# Fitting a minibinder to dUTP diphosphatase

The surface covered on the target, dUTP diphosphatase from Corynebacterium incognita, was a patch of strands and loops where hydrophobic side chains lay among charged ones. A 77-residue minibinder met it with a strand, a helix and nearby loops. All structures and outcomes here were computed, and none came from an experiment.

The target sequence: MPARAHEDDAGLDLRADCEVFLRPGQRFLMPTGVRMRIPHGHVGLVCPRSGLAMKHGISIVNAPGVVDAGYTGEVKVNLVNLGERAVMLRAGERIAQLVIVPVDMRPVRTVERLLSTERGDKGHGSTGVK

The starting binder: ETVREFDFSIAGRRATVLVIHPDPRNPDDRPRYRLRLRVGDDPFEVEILSRRFFEEYLPQILRLFQAFGRFKIAFEQ

Here is the predicted structure of the unmutated complex.
């Protein structure tokens, strides 16, 4: 049984719930008509679709978007037109893909030591330039 | 306001579909379709706010529930 196929099956295509004429540089927070209550220990990632980006230059301002387990409002996609021409996005058009992933819920710790040992570069002071 | 409920099983877990009709007193209200997958006390729930998208979203949500339910069973073993 292939264990890895499940990630591909777990995606949900999000669709535009309304129509918008999106000019170059313009942002629009697109409703999708979907609300979620995600089980604890997981998050939703809202990812751009490659076809929309390649064909029209449409992207997502905060990609990937994060839908926390505590958020139960409508999932919205913050679209931006990075292309050179205005684009009409029609209701029903697929605009993003949402993927559910597990997340480590342990408290986050600041670990300055890892950064320090990046001595990595040399640590010198990489930059005391001037 | 009328609610219809349907029960079924996905990946060995109880799932429920509720059809929730809009409140006629709120002109901005839309029909809602709530799908719930039972995951112990922490259900996975998806609500579709537009009847137009129900036919398009439902198959994907069922696949999402099936994949999620199988993952949790395997992880617990």
């Amino acid at each position: 049984m292939p264990a890895r196929a499940h990630e591909d099956d777990a995606g949900l295509d999000l669709r535009a719930d309304c129509e918008v004429f999106l000019r170059p540089g313009q942002r629009f927070l697109m409703p999708t008509g979907v609300r979620m209550r995600i089980p604890h220990g997981h998050v939703g990632l809202v990812c751009p679709r490659s076809g929309l980006a390649m064909k029209h230059g449409i992207s997502i301002v905060n990609a990937p978007g994060v839908v926390d387990a505590g958020y139960t409002g409508e999932v919205k996609v913050n679209l931006v037109n990075l292309g050179e021409r205005a684009v009409m996005l029609r209701a029903g058009e697929r605009i993003a893909q949402l993927v559910i992933v597990p997340v480590d819920m342990r408290p986050v710790r600041t670990v300055e030591r890892l950064l320090s040992t990046e001595r990595g570069d040399k640590g010198h002071g990489s930059t005391g330039v001037k | 306001e009328t609610v219809r409920e349907f029960d079924f099983s996905i990946a060995g877990r109880r799932a429920t579909v509720l059809v929730i009709h809009p409140d006629p007193r709120n002109p901005d209200d839309r029909p809602r379709y709530r799908l719930r997958l039972r995951v112990g006390d922490d259900p996975f729930e998806v609500e579709i706010l537009s009847r137009r998208f129900f036919e398009e979203y439902l198959p994907q949500i069922l696949r999402l529930f099936q994949a999620f339910g199988r993952f949790k069973i395997a992880f617990e073993q």

Every swap was in the binder, and each mutant was compared with the parent sequence, meaning the best design up to that point.

## Beside the target's aspartates

The first mutant had asparagine in place of Ser50, serine in place of Gln60 and glutamate in place of Phe75. It ranked higher and became the parent sequence. Asn50, in a loop, gained a hydrogen bond to target Asp17, which may have helped. On the helix, Ser60 packed less than glutamine but still bonded to the backbone of target Asp13, while position 75 remained without lasting contact.

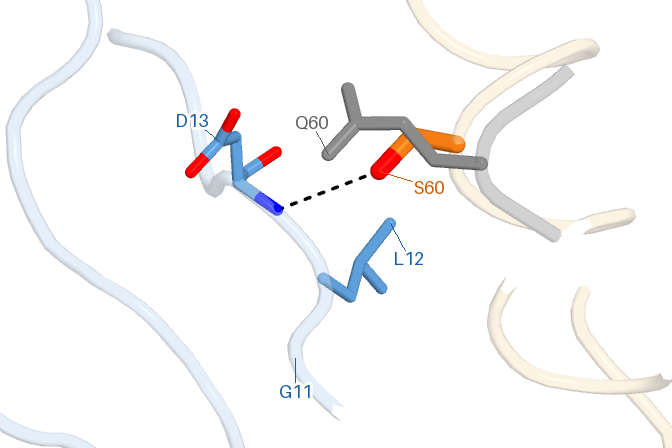
Serine (orange) in place of Gln60 (gray), with target Gly11, Leu12 and Asp13 in blue. These views use one predicted model apiece and draw its polar contacts as dashes; only those that persist from model to model count as bonds in the text.

## The strand and its neighbors

Leucine in place of Glu45, with asparagine in place of Lys72, left the ranking about level, and the parent sequence stayed. Leu45 leaned on target Arg37 and preserved the backbone pairing with it, a bond that involves no side chain. Helix position 72 still only grazed target His42.

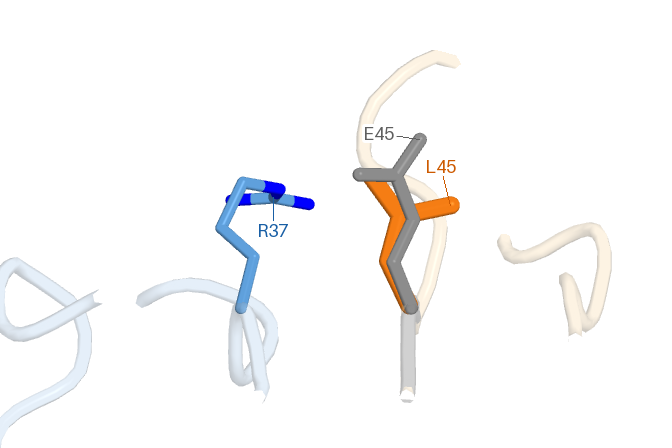
Leucine in place of Glu45, beside target Arg37.

Next came arginine in place of Glu5, glutamate in place of Asp42 and leucine in place of Phe44. This mutant scored about the same and was set aside. Glu42 kept the loop's bond to the backbone of target His40. Leu44 lost target Ile38 but still covered target Pro39 and Ile100, apparently enough hydrophobic contact. Position 5 stayed outside the interface.

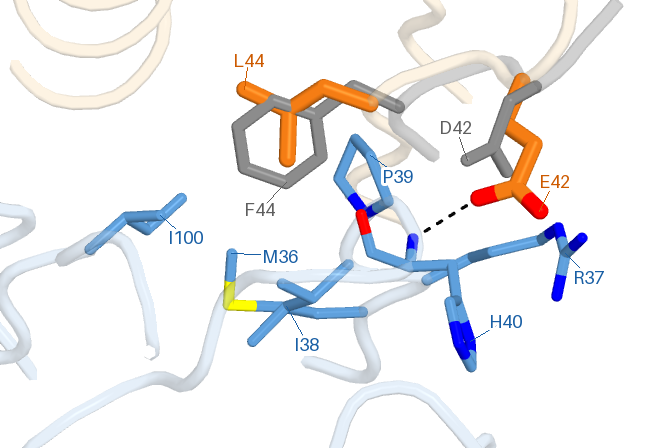
Leucine in place of Phe44 and glutamate in place of Asp42, with target Ile38, Pro39, His40 and Ile100.

With methionine in place of Glu47, glutamine in place of Leu49 and histidine in place of Tyr57, the design ranked lower. Met47 gave up a salt bridge to target Arg35, and Gln49 lost packing against target Val34 and Glu74. On the helix, the shorter His57 lacked tyrosine's hydrogen bonds to the target backbone at Arg15 and Thr32. Any of these losses could have mattered.

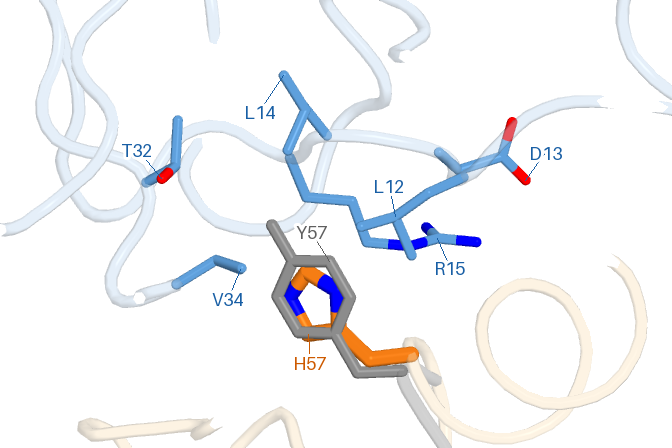
Histidine in place of Tyr57, with target Arg15, Thr32 and Val34.

Methionine in place of Leu49 and serine in place of Arg63 roughly tied with the parent sequence and were not kept. Flexible and hydrophobic, methionine reproduced leucine's contacts with target Gly33, Val34, Arg35 and Glu74. Neither residue at helix position 63 engaged the target consistently.

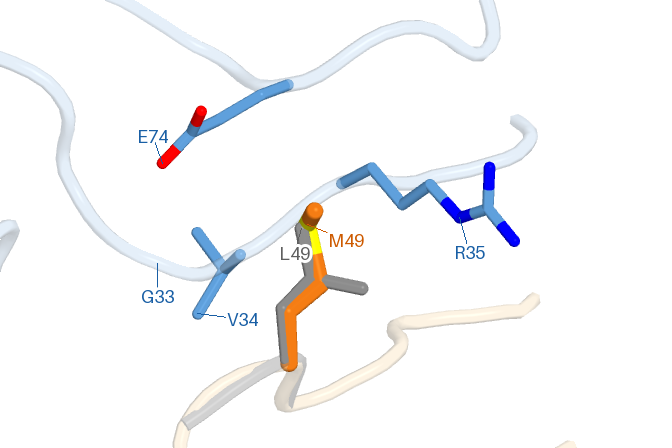
Methionine in place of Leu49, with target Gly33, Val34, Arg35 and Glu74.

A mutant carrying arginine in place of both Glu47 and Leu49, plus tyrosine in place of Arg63, scored far below the parent sequence. It could not be placed reliably on the target, so its contacts were unknown. Repulsion was a plausible cause, since positions 47 and 49 had both touched the target's positive Arg35.

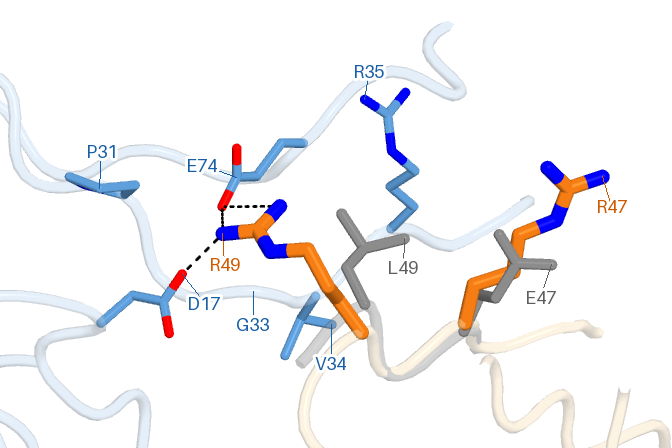
Arginine in place of Leu49 and Glu47, with target Gly33, Val34, Arg35 and Glu74.

Asparagine in place of Glu47 and glutamine in place of Asn50 were expected to reduce affinity. Neutral Asn47 kept the backbone pairing with target Arg35 but lost the salt bridge, and Gln50 lost the hydrogen bond to target Asp17. These polar side-chain contacts thus seemed to add something beyond strand pairing.

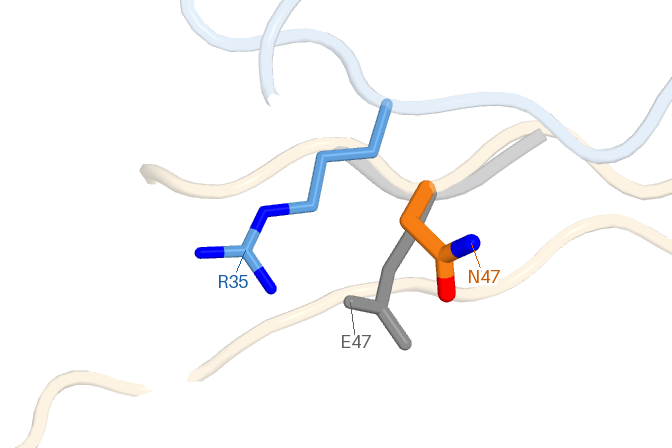
Asparagine in place of Glu47, beside target Arg35.

## The helix alongside the strand

Alanine in place of Ile61 and threonine in place of Leu64 ranked far lower. Thr64 traded packing against target Leu12 for hydrogen bonds to the target backbone at Ala10, Gly11 and Leu12, perhaps a poor return for lost hydrophobic burial. Position 61 hardly met the target either way, though alanine may have loosened the binder's own core.

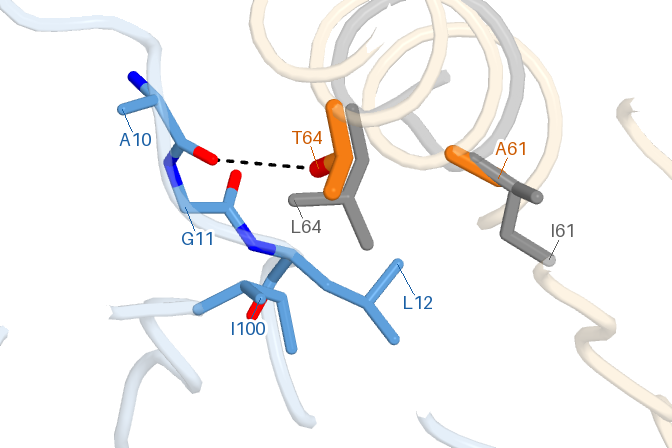
Threonine in place of Leu64 and alanine in place of Ile61, with target Ala10, Gly11 and Leu12.

The next mutant combined isoleucine in place of Pro43 with methionine in place of both Ile48 and Tyr57, and it scored far below the parent sequence. Met57 touched target Leu12 but had no hydroxyl for the backbone of target Arg15 and Thr32, a likely cost. Met48 reached target Val34 as binder Leu49 lost it, and position 43 stayed peripheral.

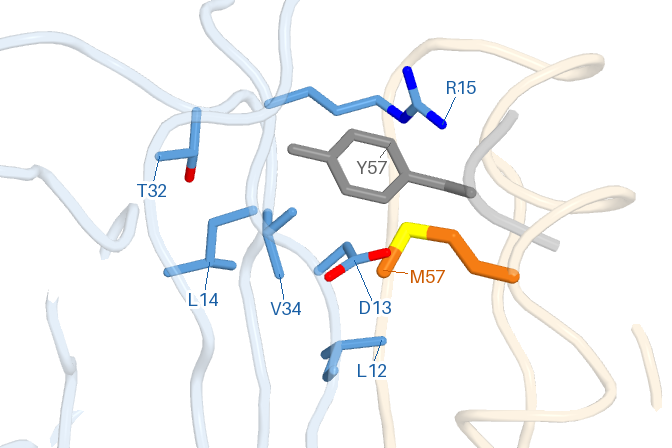
Methionine in place of Tyr57, with target Leu12, Arg15 and Thr32.

A large drop in predicted affinity followed methionine in place of Asp42, glutamine in place of Glu45 and leucine in place of Val46. Met42 let go of target Pro39 and His40, and Gln45 lost the backbone pairing with target Arg37. Leu46 gained contact with target Met36, although its bulk may have pushed the strands apart.

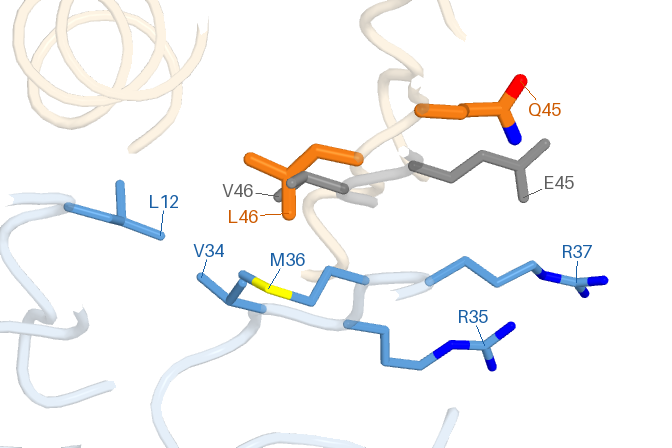
Leucine in place of Val46 and glutamine in place of Glu45, with target Met36 and Arg37.

Leucine in place of both Phe53 and Phe71 scored above the parent sequence, and both swaps were carried forward. Leu53 stayed against target Asp17 while releasing target Ala91 and Gly92. Farther along the helix, Leu71 settled onto target Pro102, where phenylalanine had made no lasting contact, and binder Glu75 now hydrogen-bonded to target His42. Engaging more of the helix may have explained the gain.

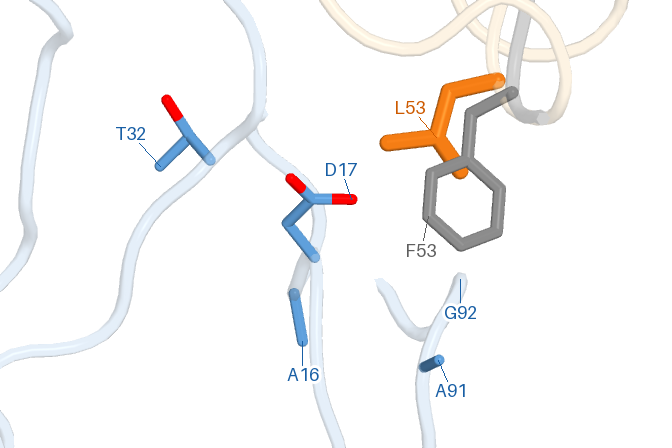
Leucine in place of Phe53, with target Asp17, Ala91 and Gly92.

Against this new parent sequence, aspartate in place of Val46, tyrosine in place of Glu47 and glutamate in place of Tyr57 ranked far lower. No dependable bound arrangement emerged. Presumably it was costly to remove the charge partner of target Arg35 while putting acids near the target's hydrophobic Leu12, Val34 and Met36.

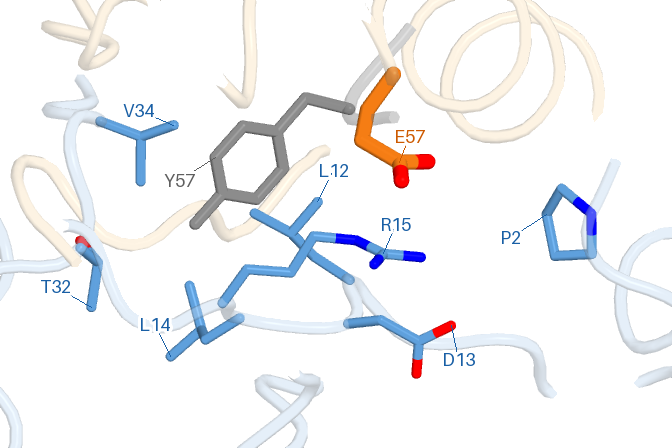
Glutamate in place of Tyr57, laid onto the parent's pose, with target Leu12, Leu14, Arg15 and Val34.

Valine in place of Leu64 and isoleucine in place of Phe68 were expected to reduce affinity sharply. Both now touched target Ala10, but Val64 lost target Ile100, and Ile68 lost target Pro39 and His42. The contacts of binder Leu71 and Glu75 vanished too, suggesting that the smaller side chains seated the helix differently.

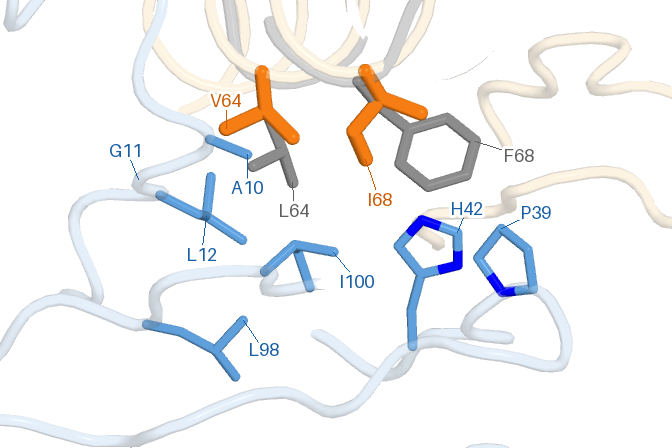
Valine in place of Leu64 and isoleucine in place of Phe68, with target Ala10, Pro39, His42 and Ile100.

## Around the target's arginines

Glutamine in place of Asp42, tyrosine in place of Val46 and serine in place of Ile48 scored far below the parent sequence. The mutant's position on the target was uncertain. Glutamine could not have kept aspartate's salt bridge to target Arg37. Val46 and Ile48 had only brushed the target, but a bulky ring and a small polar group might have disturbed the binder's strand.

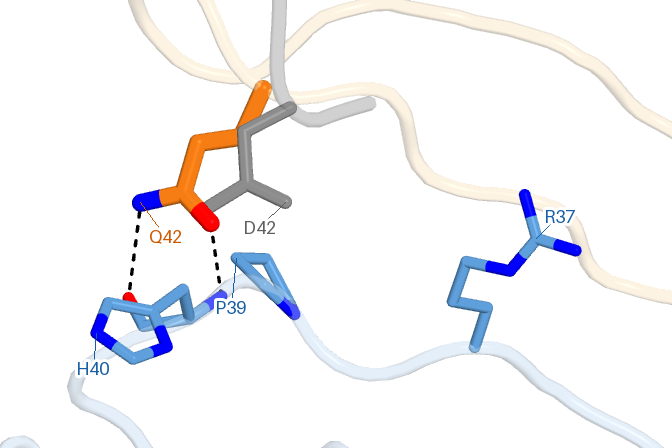
Glutamine in place of Asp42, with target Arg37, Pro39 and His40.

Predicted affinity hardly changed with isoleucine in place of Val39 and lysine in place of Glu56, and neither was retained. Binder loop position 39 still just skimmed target Pro39. Lys56 lay against target Arg15 despite their like charges and reached target Gly92, while binder Ser60 and Arg63 lost their bonds to target Asp13. The contacts did not readily explain this tolerance.

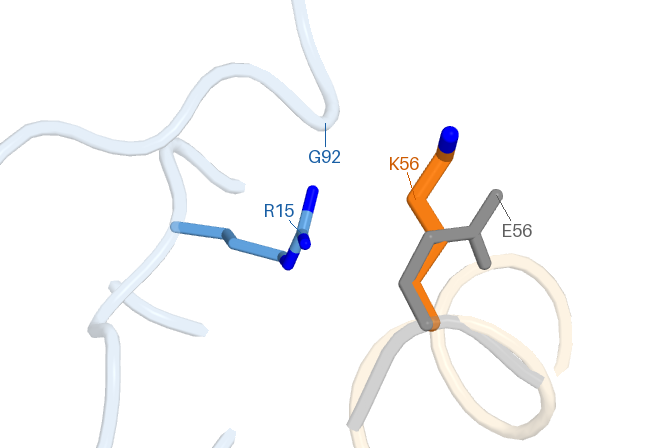
Lysine in place of Glu56, with target Arg15 and Gly92.

Threonine in place of Ile48, asparagine in place of Glu56 and isoleucine in place of Leu64 ranked far lower. Thr48 remained marginal, Asn56 largely withdrew from target Arg15, and Ile64 kept leucine's partners. Binder Glu47 and Leu49 both lost some packing, but these changes did not clearly account for so large a fall.

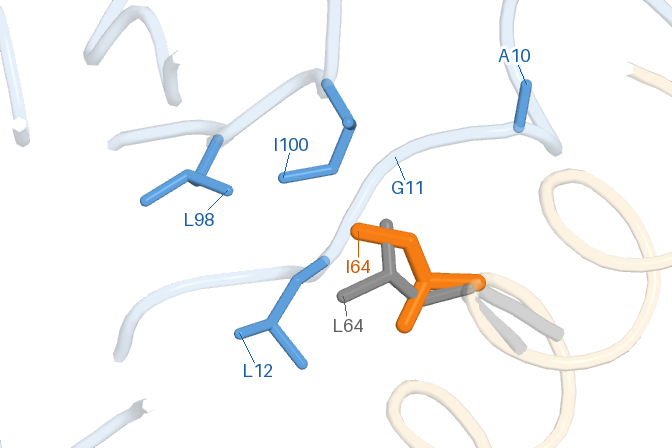
Isoleucine in place of Leu64, with target Gly11, Leu12 and Ile100.

## The whole interface

The best design carried Asn50, Ser60 and Glu75 from the first mutant, together with the later Leu53 and Leu71. It ranked far higher than the start, and its interface was predicted with confidence.

Its sequence: ETVREFDFSIAGRRATVLVIHPDPRNPDDRPRYRLRLRVGDDPFEVEILNRRLFEEYLPSILRLFQAFGRLKIAEEQ

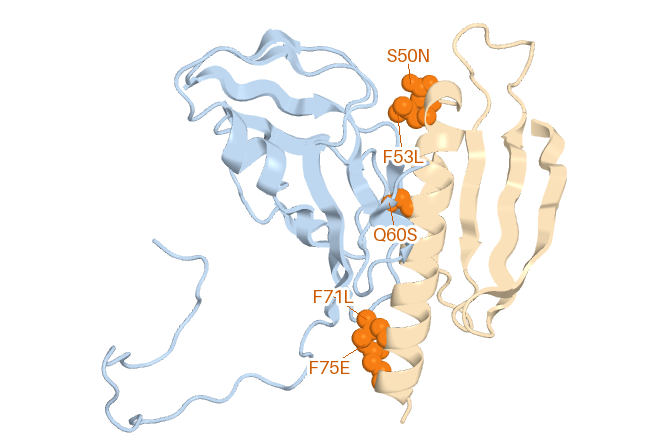
The final complex, with the target pale blue, the binder pale orange and side chains differing from the start as orange spheres.

No swap was tested alone, so the preferences at each position were inferences. Along the binder's strand, the predictions favored backbone pairing through positions 45, 47 and 49, with glutamate at 47 facing target Arg35. They also favored an acid at 42 and hydrophobic side chains at 44 and 49, with asparagine at 50 reaching target Asp17.

On the helix, they favored Tyr57 for both packing and hydrogen bonding, Leu64 and Phe68 over the patch around target Ile100, and leucines at 53 and 71. They disfavored mutants that removed the acid at 42 or 47, made 49 polar, replaced Tyr57, altered Val46 or Ile48, or put a beta-branched residue (threonine, valine or isoleucine) in place of Leu64.